Client: How does a small helical protein hold a surface where greasy leucines sit among many arginines, next to a loop that carries an acidic residue? The target is a UpxY family transcription antiterminator from the Bacteroidota/Chlorobiota group, possibly one domain of it.
Target sequence: MKHIGLATGHPVWRVFYTAPRAEKKCERRLEERGITVFLPKRAVMRQWKDRKKKVIEPLFPNYIFAQVDERDRLRVLQTDGIVRTVMFGRAMAEVSEEEIENLRLTQNDPWRLAPLTTPLPARGTKVEVTEGPFAGLRGEVISHRGEEHVVLVIPSIRQAVRINIPAVWTKPLGEDAVLYAGRAR
Starting binder, 64 residues: SFEIALRLLEAMAEGPRAFKRAFGEAVEEAEPEDYPLLLFMFDLRYDYYGEEGLAALEEEEAQQ

Predicted complex (target, then binder):
């Protein structure tokens, strides 16, 4: 029986919700099924009982990316820890190959583990990201646990994320800048 | 097919774990013409149980 057109349709990067703190387990489980998966991660230094240690954590909590056709989407959904496909209305969220590649490059950036040499602008400053996989997105500088971060809107998944990015990848915007409209895709 | 839908509805009535097990079995035996039904049933279970109804299973799955 011929299933080529249905079972082997062109795979597309989709986004899936995971159970809280299940992202790394889902990555492993999906890899074991032979599914092309991407869980972007970042290294952070955390204070733990009077010492610091490096922790690798998901860049987007509760989210994982997988490149799937319809059959593989079912195989993702049956995997323990996967909750549902991310949807905008009745349409599935879709991530381009370029966006995925940019996220991969950000993971490999050695500056993610080093102290920032140029501070971000003052808390409350609106910024636009100029480099990396978040280029073109806008956000606001915040203070979180004594470190400066930027909260960005990610249009492809309609989520806000707090990230630590090099200040040289940002440019200040005026106080009247619109954060959520200028880079929607 | 009709038989797959009935099995999943019965499993849904039993609870989230029973549904998950039945869904996995159905995916393994599915033909391409079954895919829309399976996708629909998986979404339906989310509407049926809600976040609160699925929380215990999700916690278990995150801990394995």
């Amino acid at each position: 029986m011929k299933h080529i057109g249905l079972a082997t349709g062109h795979p597309v990067w989709r986004v899936f919700y995971t159970a809280p703190r299940a992202e790394k387990k889902c990555e492993r489980r999906l890899e074991e099924r032979g599914i092309t998966v991407f869980l972007p991660k970042r290294a952070v230094m955390r204070q733990w009982k009077d010492r610091k240690k490096k922790v690798i954590e998901p860049l987007f909590p509760n989210y994982i990316f997988a490149q799937v056709d319809e059959r593989d989407r079912l195989r993702v959904l049956q995997t323990d820890g996967i909750v549902r496909t991310v949807m905008f209305g009745r349409a599935m969220a879709e991530v381009s190959e370029e966006e995925i590649e940019n996220l991969r490059l950000t993971q490999n950036d050695p500056w993610r583990l080093a102290p920032l040499t140029t501070p971000l602008p003052a808390r409350g400053t609106k910024v636009e990201v100029t480099e990396g996989p978040f280029a073109g997105l806008r956000g606001e500088v915040i203070s979180h646990r004594g470190e400066e971060h930027v909260v960005l809107v990610i249009p492809s998944i309609r989520q806000a994320v707090r990230i630590n990015i090099p200040a040289v990848w940002t440019k200040p915007l005026g106080e009247d800048a619109v954060l959520y409209a200028g880079r929607a895709r | 097919s009709f038989e797959i839908a009935l099995r999943l509805l019965e499993a849904m009535a039993e609870g989230p774990r029973a549904f998950k097990r039945a869904f996995g079995e159905a995916v393994e035996e599915a033909e391409p013409e079954d895919y829309p039904l399976l996708l629909f049933m998986f979404d339906l279970r989310y509407d049926y149980y809600g976040e609160e109804g699925l929380a215990a299973l999700e916690e278990e799955e995150a801990q394995q």

Consultant: It needs nonpolar side chains for the leucines, acidic ones for the arginines, and care near the acid. In the starting model, binder helices 2 and 3 cover the target's Leu74, Leu77 and Gln78, while helix 4 runs along its Ala19 to Arg29 stretch and the Asp80 loop. Every structure here, and every gain, loss or null result, is a computed estimate, not a measurement.

Client: The first step combines A18S, P32E and E58A. Binder Ala18 and Pro32 touch nothing on the target consistently; Glu58, on helix 4, lies against the target's Ala19 and Val83. What happens?

Consultant: Predicted binding is much weaker, so the starting design remains the best design so far. The model can't place this variant reliably, so no new contacts can be read. Losing Glu58's longer, charged side chain may contribute, but three mutations came together and none can be singled out.

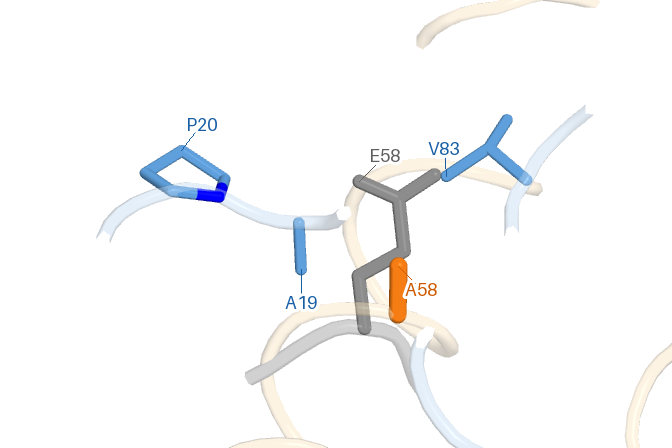
E58A on the binder, with the old side chain in gray, the new one in orange and the target's Ala19, Pro20 and Val83 in blue. The close-ups each come from a single predicted structure, whose polar contacts are dashed; the discussion ignores those that don't recur across predictions.

Client: Next come G53A, A62E and Q63E, all on helix 4. Binder Ala62 sits against the target's Ala22, and its backbone hydrogen-bonds to Lys25. Gln63 only grazes Lys25, and Gly53 has no lasting contact. Do two new acids help?

Consultant: The combination is predicted to be severely damaging, and the best design so far stands. Yet the expected pairs do form: Glu62 makes salt bridges with the target's Lys25 and Arg29, and Glu63 with Arg21. The binder also shifts in the model. Lys20 trades its packing against Gln78 for a salt bridge with Asp80, Tyr46 leaves Val83, and Glu61's backbone loses its hydrogen bond to Arg29. Those losses may outweigh the new pairs, though the contacts don't prove it.

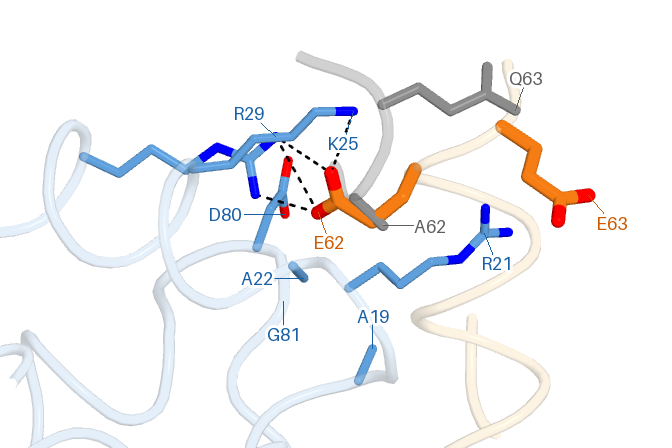
A62E and Q63E on the binder, near the target's Ala19, Arg21, Ala22, Lys25, Arg29, Asp80 and Gly81.

Client: Now K20N, E33T and L39M. Binder Lys20, on helix 2, rests on the target's Gln78; Leu39, on helix 3, covers Arg73 and Leu74; Glu33 has no stable partner.

Consultant: Predicted binding drops sharply, and nothing is carried forward. No trustworthy placement comes back. Asparagine is shorter than lysine and uncharged, which may matter beside Gln78, but the trio can't be untangled.

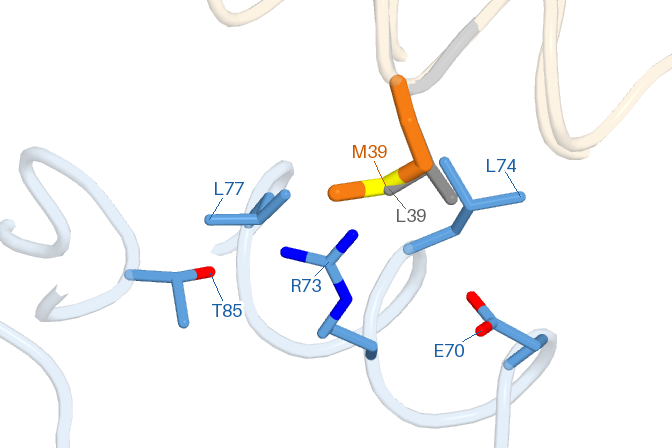
L39M on the binder, laid onto the earlier design's pose, near the target's Glu70, Arg73, Leu74, Leu77 and Thr85.

Client: A single mutation follows: Y46M. Tyr46, on binder helix 3, lies against the target's Val83 and Arg84.

Consultant: This one is predicted to be advantageous, and Y46M enters the best design so far. The contacts don't explain why: Met46 keeps Arg84 but gives up Val83, and Glu61 loses its packing against Gly81. What can be said is that an aromatic ring isn't required here, and that a flexible, uncharged side chain is compatible with Arg84.

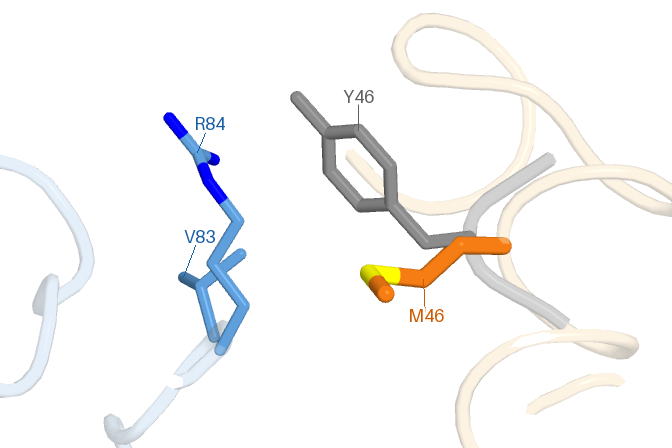
Y46M on the binder, beside the target's Val83 and Arg84.

Client: With Met46 in place, the next step tries K20N, E28Y and F42L. Glu28, on helix 2, lightly brushes the target's Arg33, Arg71 and Gln78. Phe42, on helix 3, covers Leu77 and Val83.

Consultant: Predicted binding is far weaker, so the Met46 design is kept. The variant has no dependable pose. Leucine offers less nonpolar surface than phenylalanine, and E28Y removes a negative charge near two arginines; either could hurt, as could K20N.

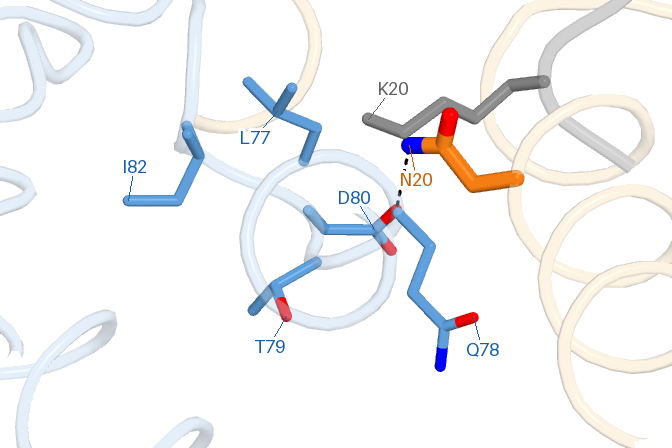
K20N on the binder, near the target's Leu77, Gln78, Thr79, Asp80 and Ile82.

Client: What about F23L, R45E and E58R? Phe23, on helix 2, nestles against the target's Leu74, Leu77 and Gln78. Arg45, on helix 3, skims Val83, and Glu58 now touches Val83 alone.

Consultant: The set is predicted to be badly damaging, and it is dropped. Arg58 actually gains contacts, reaching Gly81, Ile82 and Val83, with its side chain hydrogen-bonding to Ile82's backbone. Phe42 also spreads onto Leu74 and Gln78. But Leu23 loses all three of Phe23's contacts, and Glu45 touches nothing steadily. The smaller, non-aromatic side chain at 23 is a plausible culprit, not a proven one.

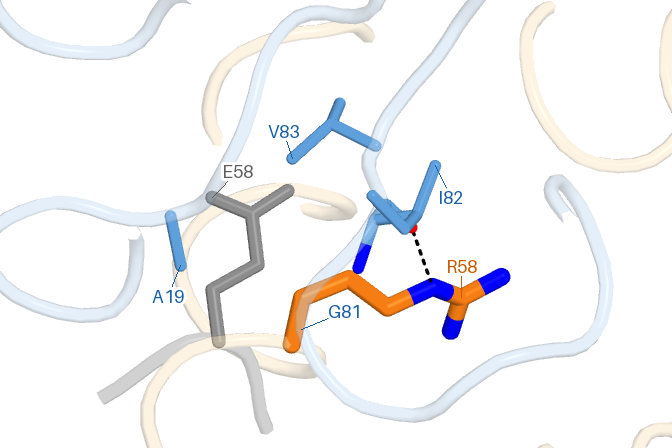
E58R on the binder, near the target's Ala19, Gly81, Ile82 and Val83.

Client: K20A, F23L and F42M then change three contact residues at once: the lysine at Gln78 and both phenylalanines around Leu77.

Consultant: Predicted binding is again much weaker, and the best design so far is unchanged. With no reliable placement, the likeliest reading is that trimming two aromatic rings and a long lysine strips away contact surface. Their shares remain unknown.

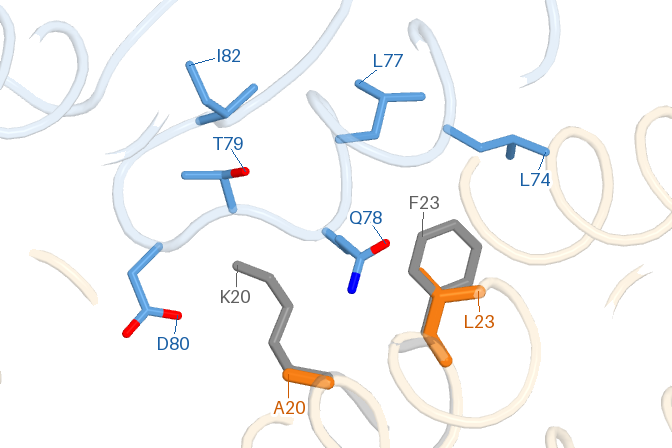
K20A and F23L on the binder, laid onto the earlier design's pose, near the target's Leu74, Leu77, Gln78, Thr79, Asp80 and Ile82.

Client: Next, K20Y, L38P and F42L. Leu38, on helix 3, sits on the target's Leu74.

Consultant: Heavily damaging, by prediction, and not carried forward. The model doesn't settle on a pose. Proline generally disrupts a helix, so L38P is an obvious suspect, but the other two mutations could also be responsible.

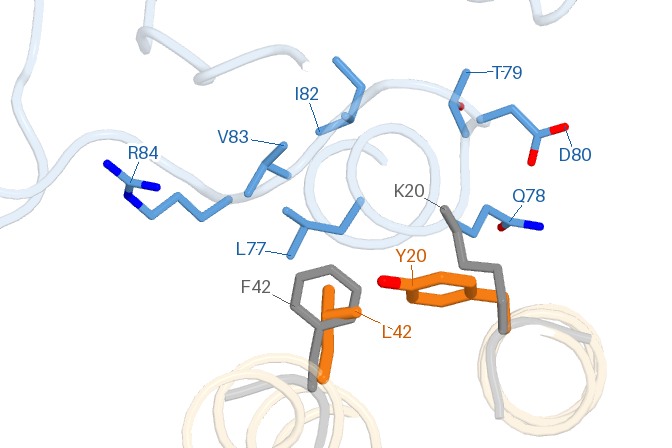
K20Y and F42L on the binder, laid onto the earlier design's pose, near the target's Leu77, Gln78, Thr79, Asp80, Ile82, Val83 and Arg84.

Client: E58A returns, this time alone. Glu58 still touches the target's Val83.

Consultant: Alone, it is predicted to be strongly damaging, so Glu58 stays. Ala58 contacts Ala19 instead of Val83. Since nothing else changed, the cost belongs to this mutation, probably because alanine is short and uncharged.

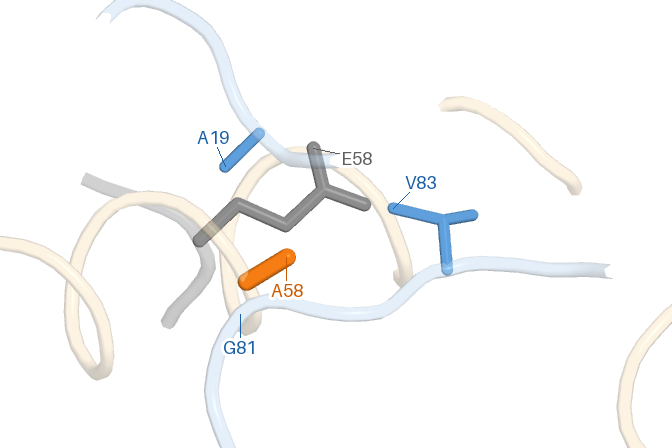
E58A on the binder, near the target's Ala19, Gly81 and Val83.

Client: And its neighbor, E59A? Glu59 makes only a light touch on the target's Arg21.

Consultant: Predicted binding falls steeply here too, and Glu59 is retained. The variant's pose is unreliable, but the mutation stands alone, and it removes a negative charge close to an arginine, which is a reasonable explanation. A faint contact can still matter.

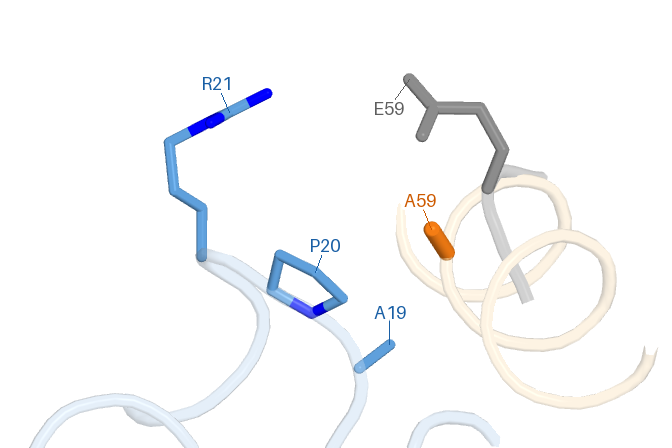
E59A on the binder, near the target's Ala19, Pro20 and Arg21.

Client: The following step joins L39I, M46R and E58H, at the spots facing the target's Arg73 and Leu74, Arg84, and Val83.

Consultant: Together they are predicted to be very damaging, and the best design so far holds. Ile39 keeps Leu74 but loses Arg73, His58 still meets Val83, and Phe23 loses Leu74. Arg46 puts positive charge near the target's Arg84, and that repulsion is the clearest likely fault, though not an isolated one.

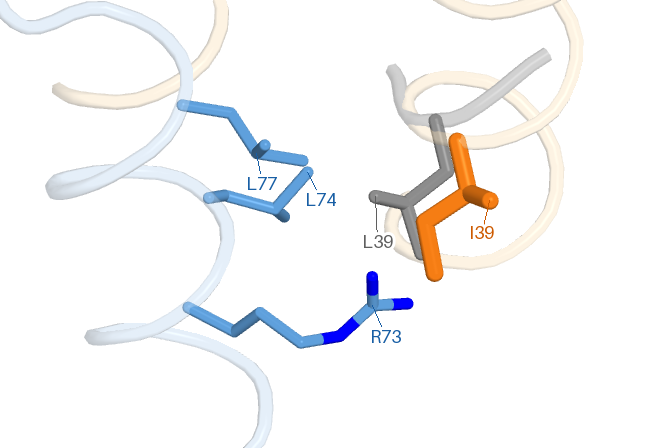
L39I on the binder, near the target's Arg73, Leu74 and Leu77.

Client: V27M, L38I and L39R come next. Val27, on helix 2, contacts the target's Leu74, Arg75 and Gln78.

Consultant: Predicted binding is much weaker, with no change to the design we keep. No firm pose emerges. L39R brings a positive charge toward the target's Arg73, a probable liability, but V27M and L38I can't be cleared or blamed.

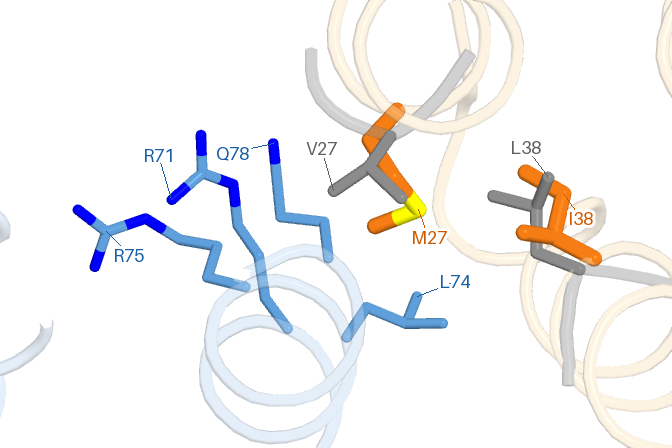
V27M and L38I on the binder, laid onto the earlier design's pose, near the target's Arg71, Leu74, Arg75 and Gln78.

Client: K20Y is now tested by itself, swapping the lysine on the target's Gln78 for an aromatic residue.

Consultant: It is predicted to be highly damaging without any help, so Lys20 remains. The modelled placement isn't dependable, but tyrosine lacks lysine's positive charge, which may be useful with Asp80 nearby.

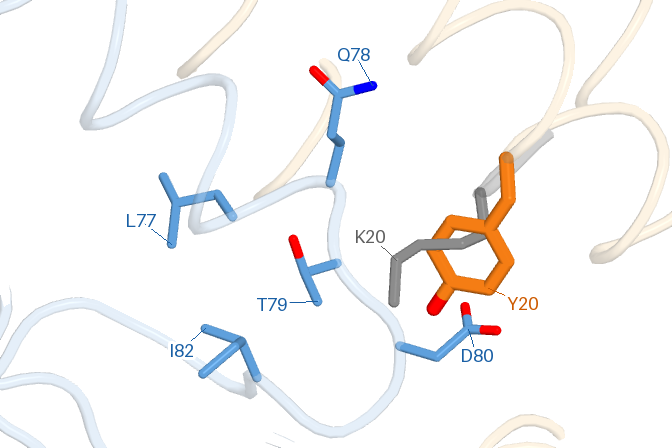
K20Y on the binder, near the target's Leu77, Gln78, Thr79, Asp80 and Ile82.

Client: K20N, G24Y and V27S all fall on helix 2. Gly24 makes slight contact with the target's Gln78.

Consultant: Once more predicted binding is far weaker, and the set is discarded. The pose can't be trusted. V27S replaces a nonpolar side chain with a small polar one facing Leu74, and G24Y adds bulk where glycine sits close to Gln78. Either might contribute.

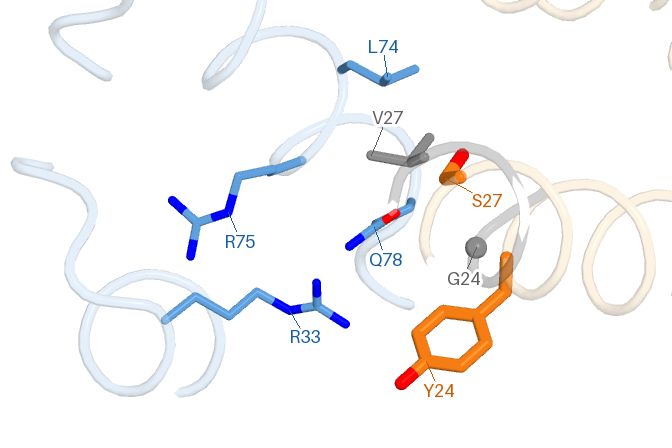
V27S and G24Y on the binder, near the target's Arg33, Leu74, Arg75 and Gln78.

Client: Then E28D, P36A and E61L. Pro36, on helix 3, has no steady contact. Glu61, on helix 4, packs against the target's Asp80 despite their like charges; its side chain hydrogen-bonds to Gly81's backbone, and its own backbone to Arg29.

Consultant: Predicted binding is stronger, and all three mutations are carried forward. Leu61 still covers Asp80 but gives up both hydrogen bonds. Asp28 gains one to Gln78, Gly24's backbone gains another, and Lys20's side chain now bonds to the backbones of Gln78 and Thr79. Removing the acid beside Asp80 probably helps, but the step doesn't separate the three.

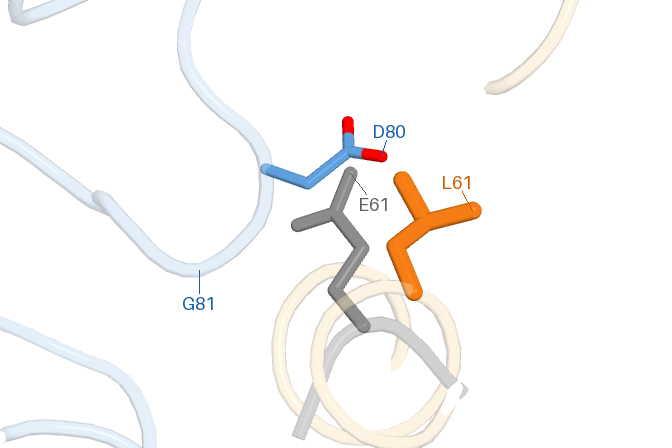
E61L on the binder, near the target's Asp80 and Gly81.

Client: So where does the design end up?

Consultant: The overall best is this last design, with Y46M, E28D, P36A and E61L. Its predicted binding is far stronger than the start's.
Final binder: SFEIALRLLEAMAEGPRAFKRAFGEAVDEAEPEDYALLLFMFDLRMDYYGEEGLAALEEELAQQ

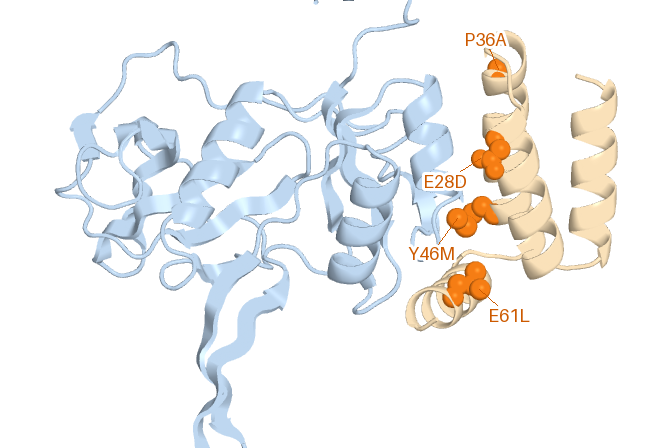
The whole final complex, with the target in pale blue, the binder in pale orange and the side chains that differ from the start as orange spheres.

Client: What does this target want from a binder?

Consultant: The predictions favor a nonpolar core from binder Phe23, Val27, Tyr35, Leu38, Leu39 and Phe42 over the target's Leu74 and Leu77. Every step that altered 23, 27, 38, 39 or 42 lost ground, but always in combination, so each residue's own share is unproven; Tyr35 was never varied.

Around that core, charge placement matters. Lysine is favored at 20, where tyrosine alone fails and asparagine and alanine fail in company. Glutamate is favored at 58 and 59, where alanine alone is costly; in the final model Glu59 pairs with Arg21, and Glu58 hydrogen-bonds to Gly81's backbone. Position 46 favors methionine over tyrosine. Near Asp80, leucine at 61 looks better than glutamate, with less certainty because it arrived alongside E28D and P36A.

The predictions advise against trimming the core, losing the acids at 58 and 59, and, more tentatively, placing positive charge against Arg73 or Arg84. They also warn that new salt bridges don't guarantee a gain: A62E and Q63E formed theirs, and the step still lost.